# A helical minibinder at the F62 site of a DUF4188 protein

An aromatic side chain on a strand, a phenylalanine, was the most distinctive feature of this site on the DUF4188 domain-containing protein from Variovorax. All structures were computed, and every effect on binding was judged from a prediction of the interface, not measured.

Target sequence: MINRERLTAKLEGDFVVFLIGMRINQPLKLHKWLPVAAAMPRMLKELQQQPERGLLHAELWFSRTILVLQYWRSMEQLLAYAKDKEAEHLPAWRAFNKAIGTDGSVGIWHETYAVSPGTYENIYVNMPPFGLGGAGALRSVAEANRSAAARLRATKSARADLRLP

Starting minibinder, 87 residues: HERSEEDEAEDLALLALAMIVAIRKADKAEELAEESDGSGESRELIAYYLRVGQRAQSYVMAYYRNPGGFTPEERERIRAFLREYLQ

A model of the two together, with the target as the first chain:
């Protein structure tokens, strides 16, 4: 269900945005892309069942390109999962490496961004909970945060440490 | 309620075939759009391929949303869909 308000999300502390994608250039060459495509749902299921691994939220799109947008608690947890030989991601990593050296039947890419307080802003209008809104706390956009610059500042962890008598 | 290994294997095959249909029908719609003269017949044919592709895509997304796999009813529906549109 969409929310008709202007919403913004805040996620306390540092976090990581991880984008990974595979373009299916030659759909009939199943053996090139199916291992990766089949591993993605299993990987996401594992991470949803094991939140201590650090995945906070993911969004998946399917078209010619499979794209997974991921929000992770920390770079350390993301990298630890990528190295875990007993996890569901290992077949996907092997397929990624093999696909790089093949006939171009698949394209593979990823982008990783370390994010800190005050370095991001976001807005959602007429959206269901989405993106960072699935990982952090959603709230209505305050009048003071109408501009992107103000929203950027508002994502900073700026609570003063108040000492009362 | 867990799936059998046979059901899991079939669900992966259905997923793969639905992905192929979605890609091929979108490609066909794009090809027709590039050749289009803007006629009503041309737009109807493009819309047909887009609808079939979107239906295939909905089955792909159903697998993602339910990591336990397809229900028996979904499995049968996907089988019937693929028999009609995979060609």
């Amino acid at each position: 269900m969409i929310n008709r308000e202007r919403l913004t999300a805040k996620l306390e502390g540092d976090f990581v945005v991880f984008l990974i994608g595979m373009r299916i250039n030659q759909p009939l060459k199943l053996h090139k892309w199916l291992p990766v495509a089949a591993a993605m749902p299993r990987m996401l299921k594992e991470l949803q069942q094991q939140p201590e691994r650090g995945l906070l939220h993911a969004e998946l799109w399917f078209s010619r390109t499979i794209l997974v947008l991921q929000y992770w608690r920390s770079m350390e947890q993301l990298l630890a999962y990528a190295k875990d030989k007993e996890a569901e991601h290992l077949p996907a990593w092997r397929a990624f490496n093999k696909a790089i050296g093949t006939d171009g039947s698949v394209g593979i890419w990823h982008e990783t961004y370390a994010v800190s307080p005050g370095t991001y802003e976001n807005i959602y209008v007429n959206m269901p909970p989405f993106g960072l809104g699935g990982a952090g706390a959603l709230r209505s956009v305050a009048e003071a945060n109408r501009s992107a610059a103000a929203r950027l500042r508002a994502t900073k962890s700026a609570r003063a440490d108040l000492r009362l008598p | 309620h867990e799936r059998s290994e046979e059901d899991e294997a079939e669900d992966l095959a259905l997923l793969a075939l639905a992905m192929i249909v979605a890609i091929r029908k979108a490609d066909k719609a794009e090809e027709l759009a590039e050749e289009s003269d803007g006629s009503g017949e041309s737009r109807e044919l493009i819309a047909y391929y887009l609808r079939v592709g979107q239906r295939a895509q909905s089955y792909v997304m159903a697998y993602y949303r339910n990591p336990g796999g397809f229900t028996p009813e979904e499995r049968e529906r996907i089988r019937a869909f693929l028999r009609e549109y995979l060609q």

That phenylalanine, target F62, lay against binder M19, A22 and I23 on helix 1 and V60 on helix 2, while binder Q57 hydrogen-bonded to its backbone. Helix 1 also reached target L30, W33 and L34, and binder D27 formed a salt bridge with target R64. Each design was built from and compared with the reference, the best design up to that point.

## Helix 1 and the target's hydrophobic face

The first design changed L to F at position 15, and the modelled interface was essentially unaltered. The leucine had made no consistent contact, whereas the ring reached target L34 and A37. Other contacts appeared too, but binder M19 lost target A37. The extra contacts brought no net gain, and the starting design remained the reference.

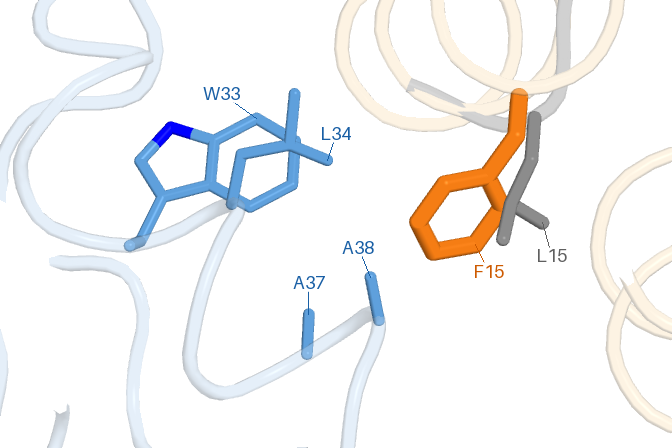
L to F at position 15 beside target W33, L34, A37 and A38, with the old side chain gray, the new one orange and target residues blue. These views use one predicted model apiece and draw its polar contacts as dashes; a bond that most other predictions lack is treated as absent in the text.

With L to F at position 12, A to F at position 16 and I to V at position 23, the modelled interface deteriorated sharply. Binder L12 had grazed target A38, A16 had rested on target L34, and I23 had sat among target I24, P27, F62 and R64. The variant could not be placed reliably, and no single edit could be blamed.

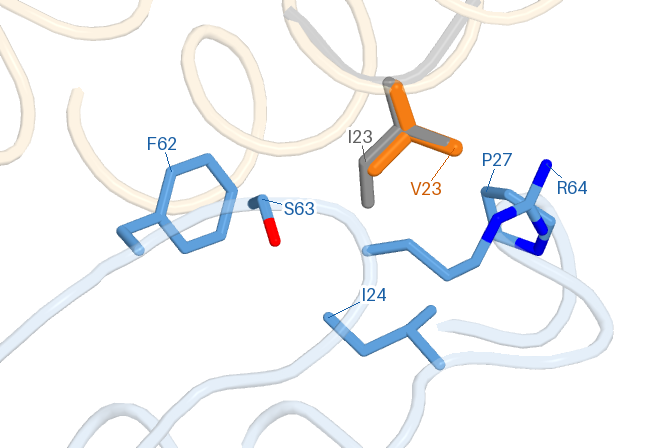
I to V at position 23, overlaid on the reference pose, with target I24, P27, F62 and R64.

Changing I to A at position 20 caused a large deterioration. The isoleucine had leaned on target L30, and with alanine no dependable binding arrangement emerged. A methyl group was probably too short to maintain this hydrophobic contact.

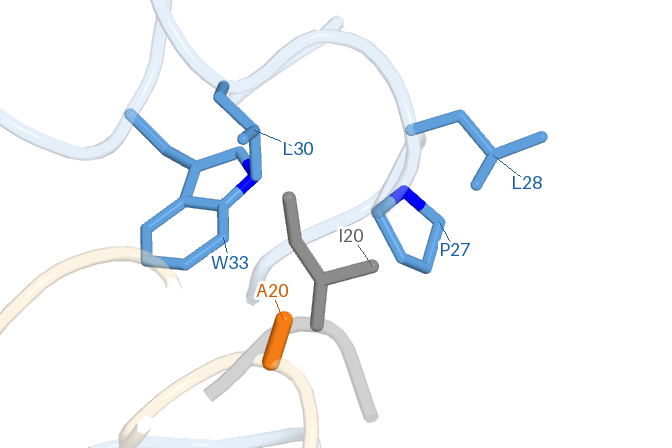
I to A at position 20, near target P27, L28, L30 and W33.

After I to Y at position 23, the modelled interface deteriorated severely. The binder's placement became uncertain, leaving no new contacts to read. The space between target I24, P27, F62 and R64 may have suited a compact aliphatic group better than a long ring with a polar tip.

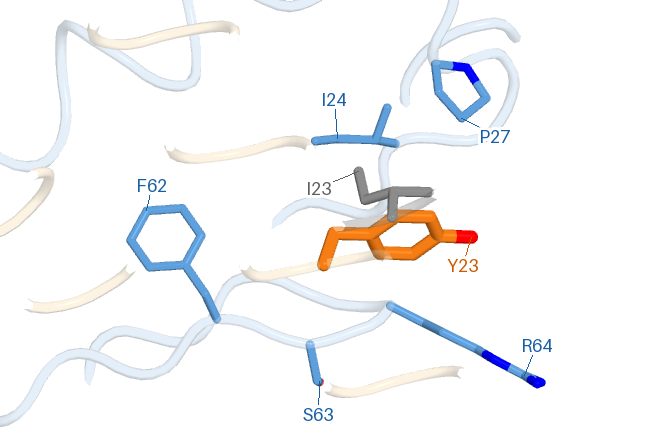
I to Y at position 23, among target I24, P27, F62 and R64.

## Helix 2 and the adjoining loop

The edit Y to E at position 64 made the modelled interface deteriorate greatly. Tyrosine had covered target L60, while the glutamate variant found no convincing pose. Placing a charge against this nonpolar surface was a likely cost.

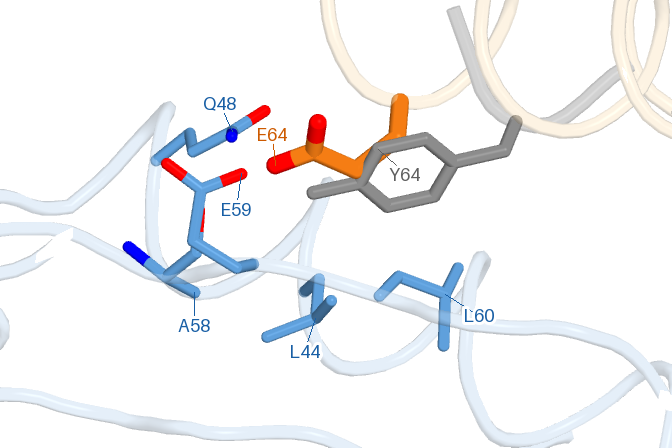
Y to E at position 64, with target L44, Q48, E59 and L60.

The next design combined L to F at position 15, Y to M at position 64 and P to G at position 67, and the modelled interface improved. Binder F15 again met target L34 and A37. The flexible, nonpolar M64 kept target L60 and added P41, while G67 only brushed target P41, R42 and K45, where proline had rested on K45. Binder L12, I20 and M61 also gained target L34, L28 and F62, respectively. F15 alone had been neutral, which suggested a role for the other edits without separating them. All three were carried forward in the new reference.

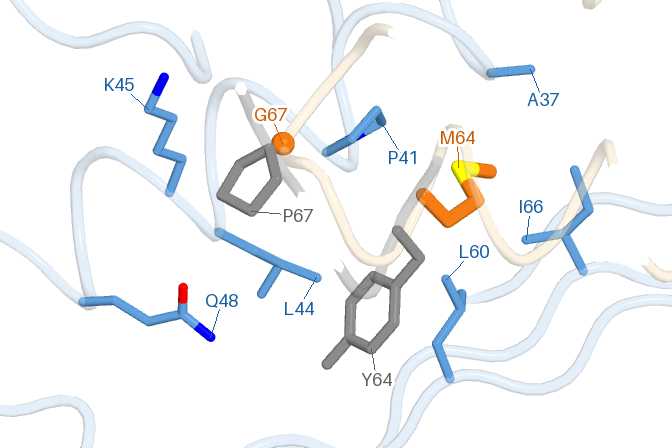
Y to M at position 64 and P to G at position 67, with target P41, K45, L60 and I66.

When V was changed to Y at position 60, the modelled interface deteriorated. Tyrosine retained valine's contact with target F62 and added hydrogen bonds to the backbone of F62 and S63. These contacts did not explain the decline, although burying a hydroxyl can cost more than its bonds return.

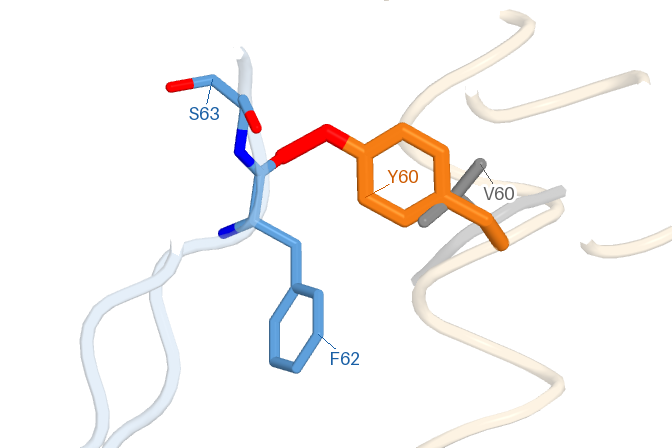
V to Y at position 60, beside target F62 and S63.

## The centre of the site and its rim

Replacing M with W at position 19 led the modelled interface to deteriorate. Methionine had touched target W33, F62 and I66. Tryptophan kept these, added I24 and A37, and hydrogen-bonded to the backbone of S63. However, binder I20 lost target L28, hinting that the bulky indole displaced neighbouring packing.

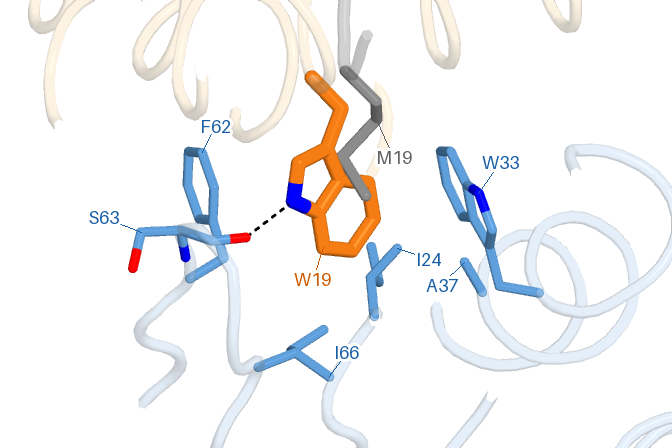
M to W at position 19, among target I24, W33, A37, F62, S63 and I66.

A steep deterioration followed G to N at position 67. Unlike the glancing glycine, asparagine settled against target K45, and binder I20 and A22 gained target P27 and F62, respectively. The contacts offered no explanation for so large a loss.

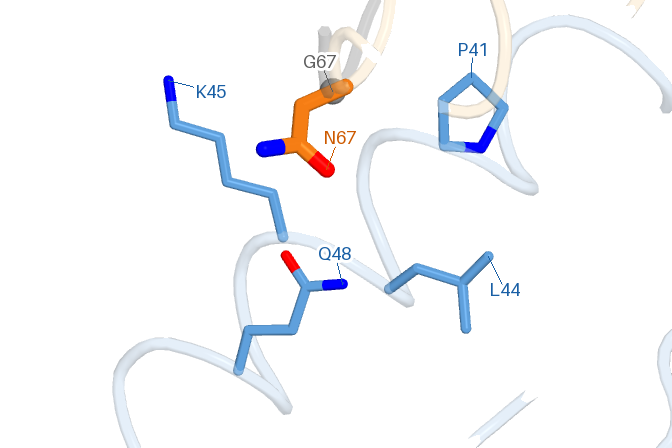
G to N at position 67, near target P41, L44, K45 and Q48.

Together, A to F at position 16, Q to A at position 57 and M to I at position 61 made the modelled interface deteriorate drastically. In the reference these positions had engaged target L34, the F62 backbone, and L60 with F62, respectively. No trustworthy pose remained. Crowding at position 16 and loss of the hydrogen bond were both plausible causes.

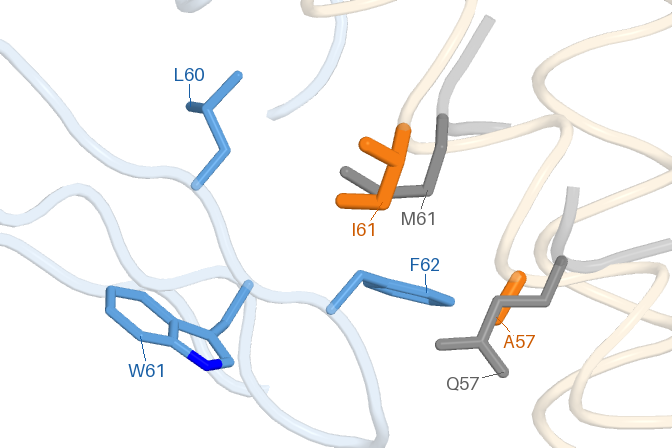
M to I at position 61 and Q to A at position 57, along target L60, W61 and F62.

With M to N at position 19, A to F at position 22 and M to W at position 61, the modelled interface deteriorated. Binder N19 kept only target W33, giving up F62 and I66. F22 reached target S63, where alanine had no stable contact in this reference, and W61 added target W61 to L60 and F62. A polar amide in the hydrophobic centre may have outweighed these additions, but it was not tested alone.

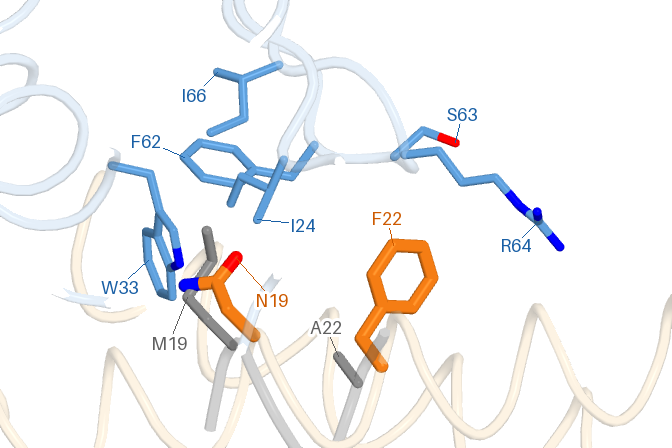
M to N at position 19 and A to F at position 22, with target W33, F62, S63 and I66.

The edit G to V at position 67 left the modelled interface about level. Valine lay against target P41 and K45, while binder M61 lost target L60, perhaps an even exchange. Glycine was thus not essential, though it stayed in the reference.

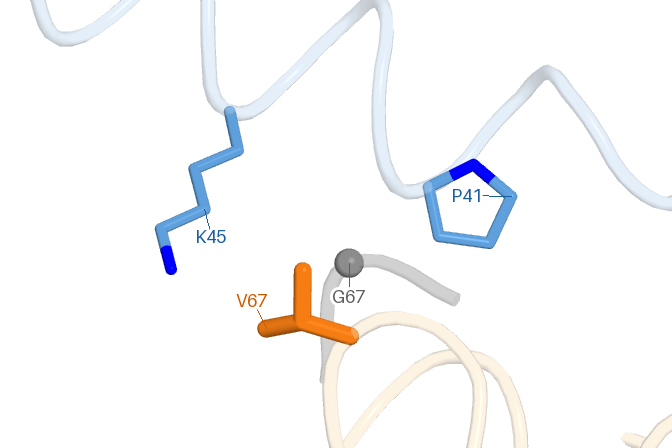
G to V at position 67, beside target P41 and K45.

Combining A to F at position 16, Q to F at position 57 and G to W at position 67 produced a severe deterioration, with no reliable placement of the binder. Aromatic rings had replaced a methyl against target L34, the hydrogen-bond partner of target F62 and a loop glycine. Any of these could have contributed.

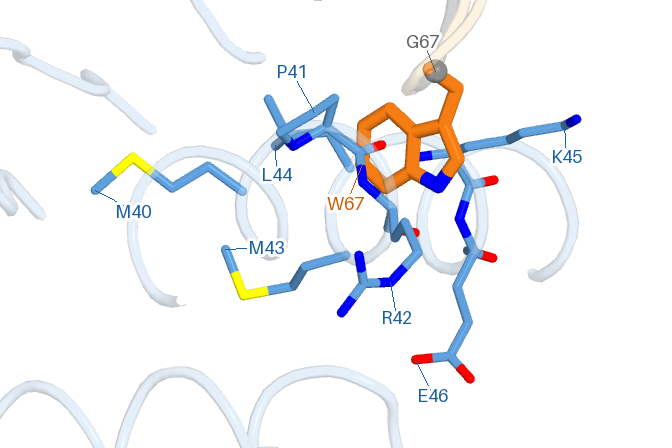
G to W at position 67, overlaid on the reference pose, with target P41, R42 and K45.

On its own, A to L at position 16 caused the modelled interface to deteriorate greatly. Alanine had fitted against target L34, whereas leucine left the pose unresolved. The helices probably approached too closely here for a larger side chain, consistent with all three designs containing F16.

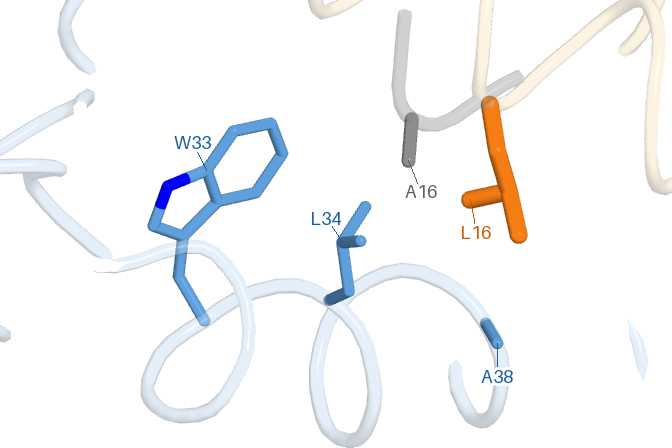
A to L at position 16, facing target W33, L34 and A38.

After M to A at position 19, the modelled interface improved. Alanine still touched target W33 and F62, although it no longer reached I66. Given the declines with tryptophan and in the asparagine-containing design, a small nonpolar group seemed to let helix 1 sit more comfortably. A19 entered the reference.

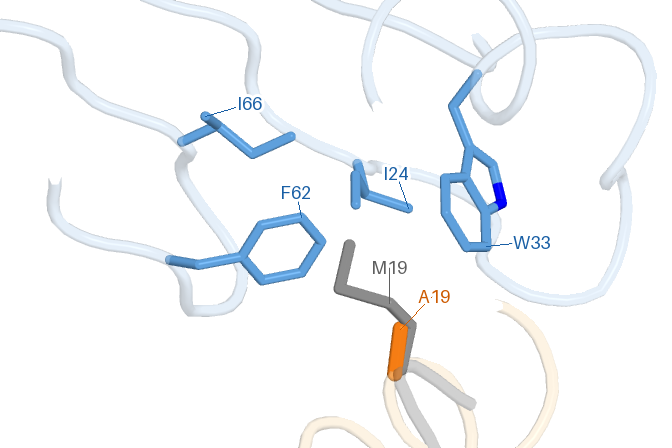
M to A at position 19, with target I24, W33, F62 and I66.

Changing Q to K at position 57 improved the modelled interface. Lysine preserved the hydrogen bond to the backbone of target F62 and also lay against that residue, presumably through its methylene groups. Binder I23 gained contact with F62 and M64 with target I66, while F15 and M64 lost contact with F62. The edit was retained.

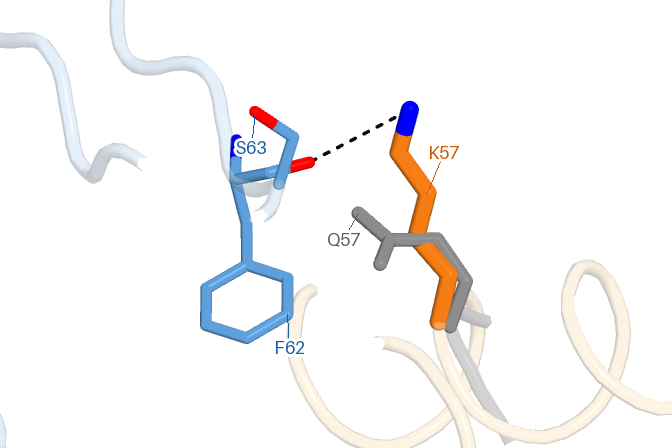
Q to K at position 57, beside target F62 and S63.

## The interface as a whole

The best design carried F15, A19, K57, M64 and G67. Its interface was confidently predicted and greatly improved over the start.

Final sequence: HERSEEDEAEDLALFALAAIVAIRKADKAEELAEESDGSGESRELIAYYLRVGQRAKSYVMAYMRNGGGFTPEERERIRAFLREYLQ

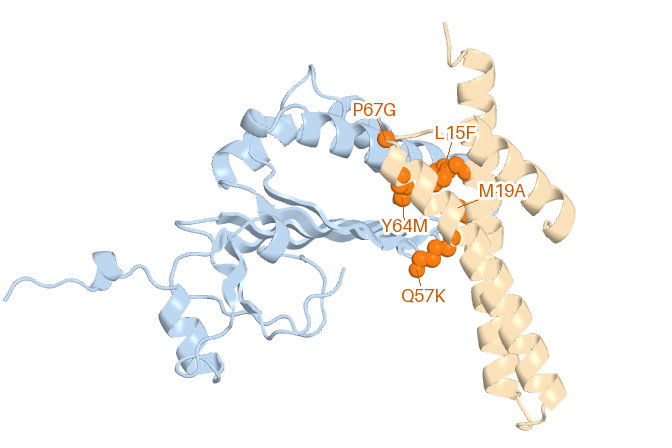
The final complex, with the target pale blue, the binder pale orange and side chains differing from the start as orange spheres.

The predictions favored a nonpolar enclosure for target F62, made of binder A19, I23, V60 and M61, with K57 supplying both packing and a backbone hydrogen bond. Along helix 1 they preferred alanine at positions 16 and 19 and isoleucine at 20 and 23. Binder L12 and F15 covered target L34, while the D27 salt bridge to target R64 and the Y63 contact with target P41 persisted untested. Position 64 suited a hydrophobic side chain against target L60, and position 67 accepted glycine or valine.

The predictions disfavored extra bulk at position 16, large aromatic rings at 19, 23 and 60, truncation at 20, glutamate at 64 and asparagine at 67. Overall, they favored side chains that fitted the available space over those that simply touched more of the target.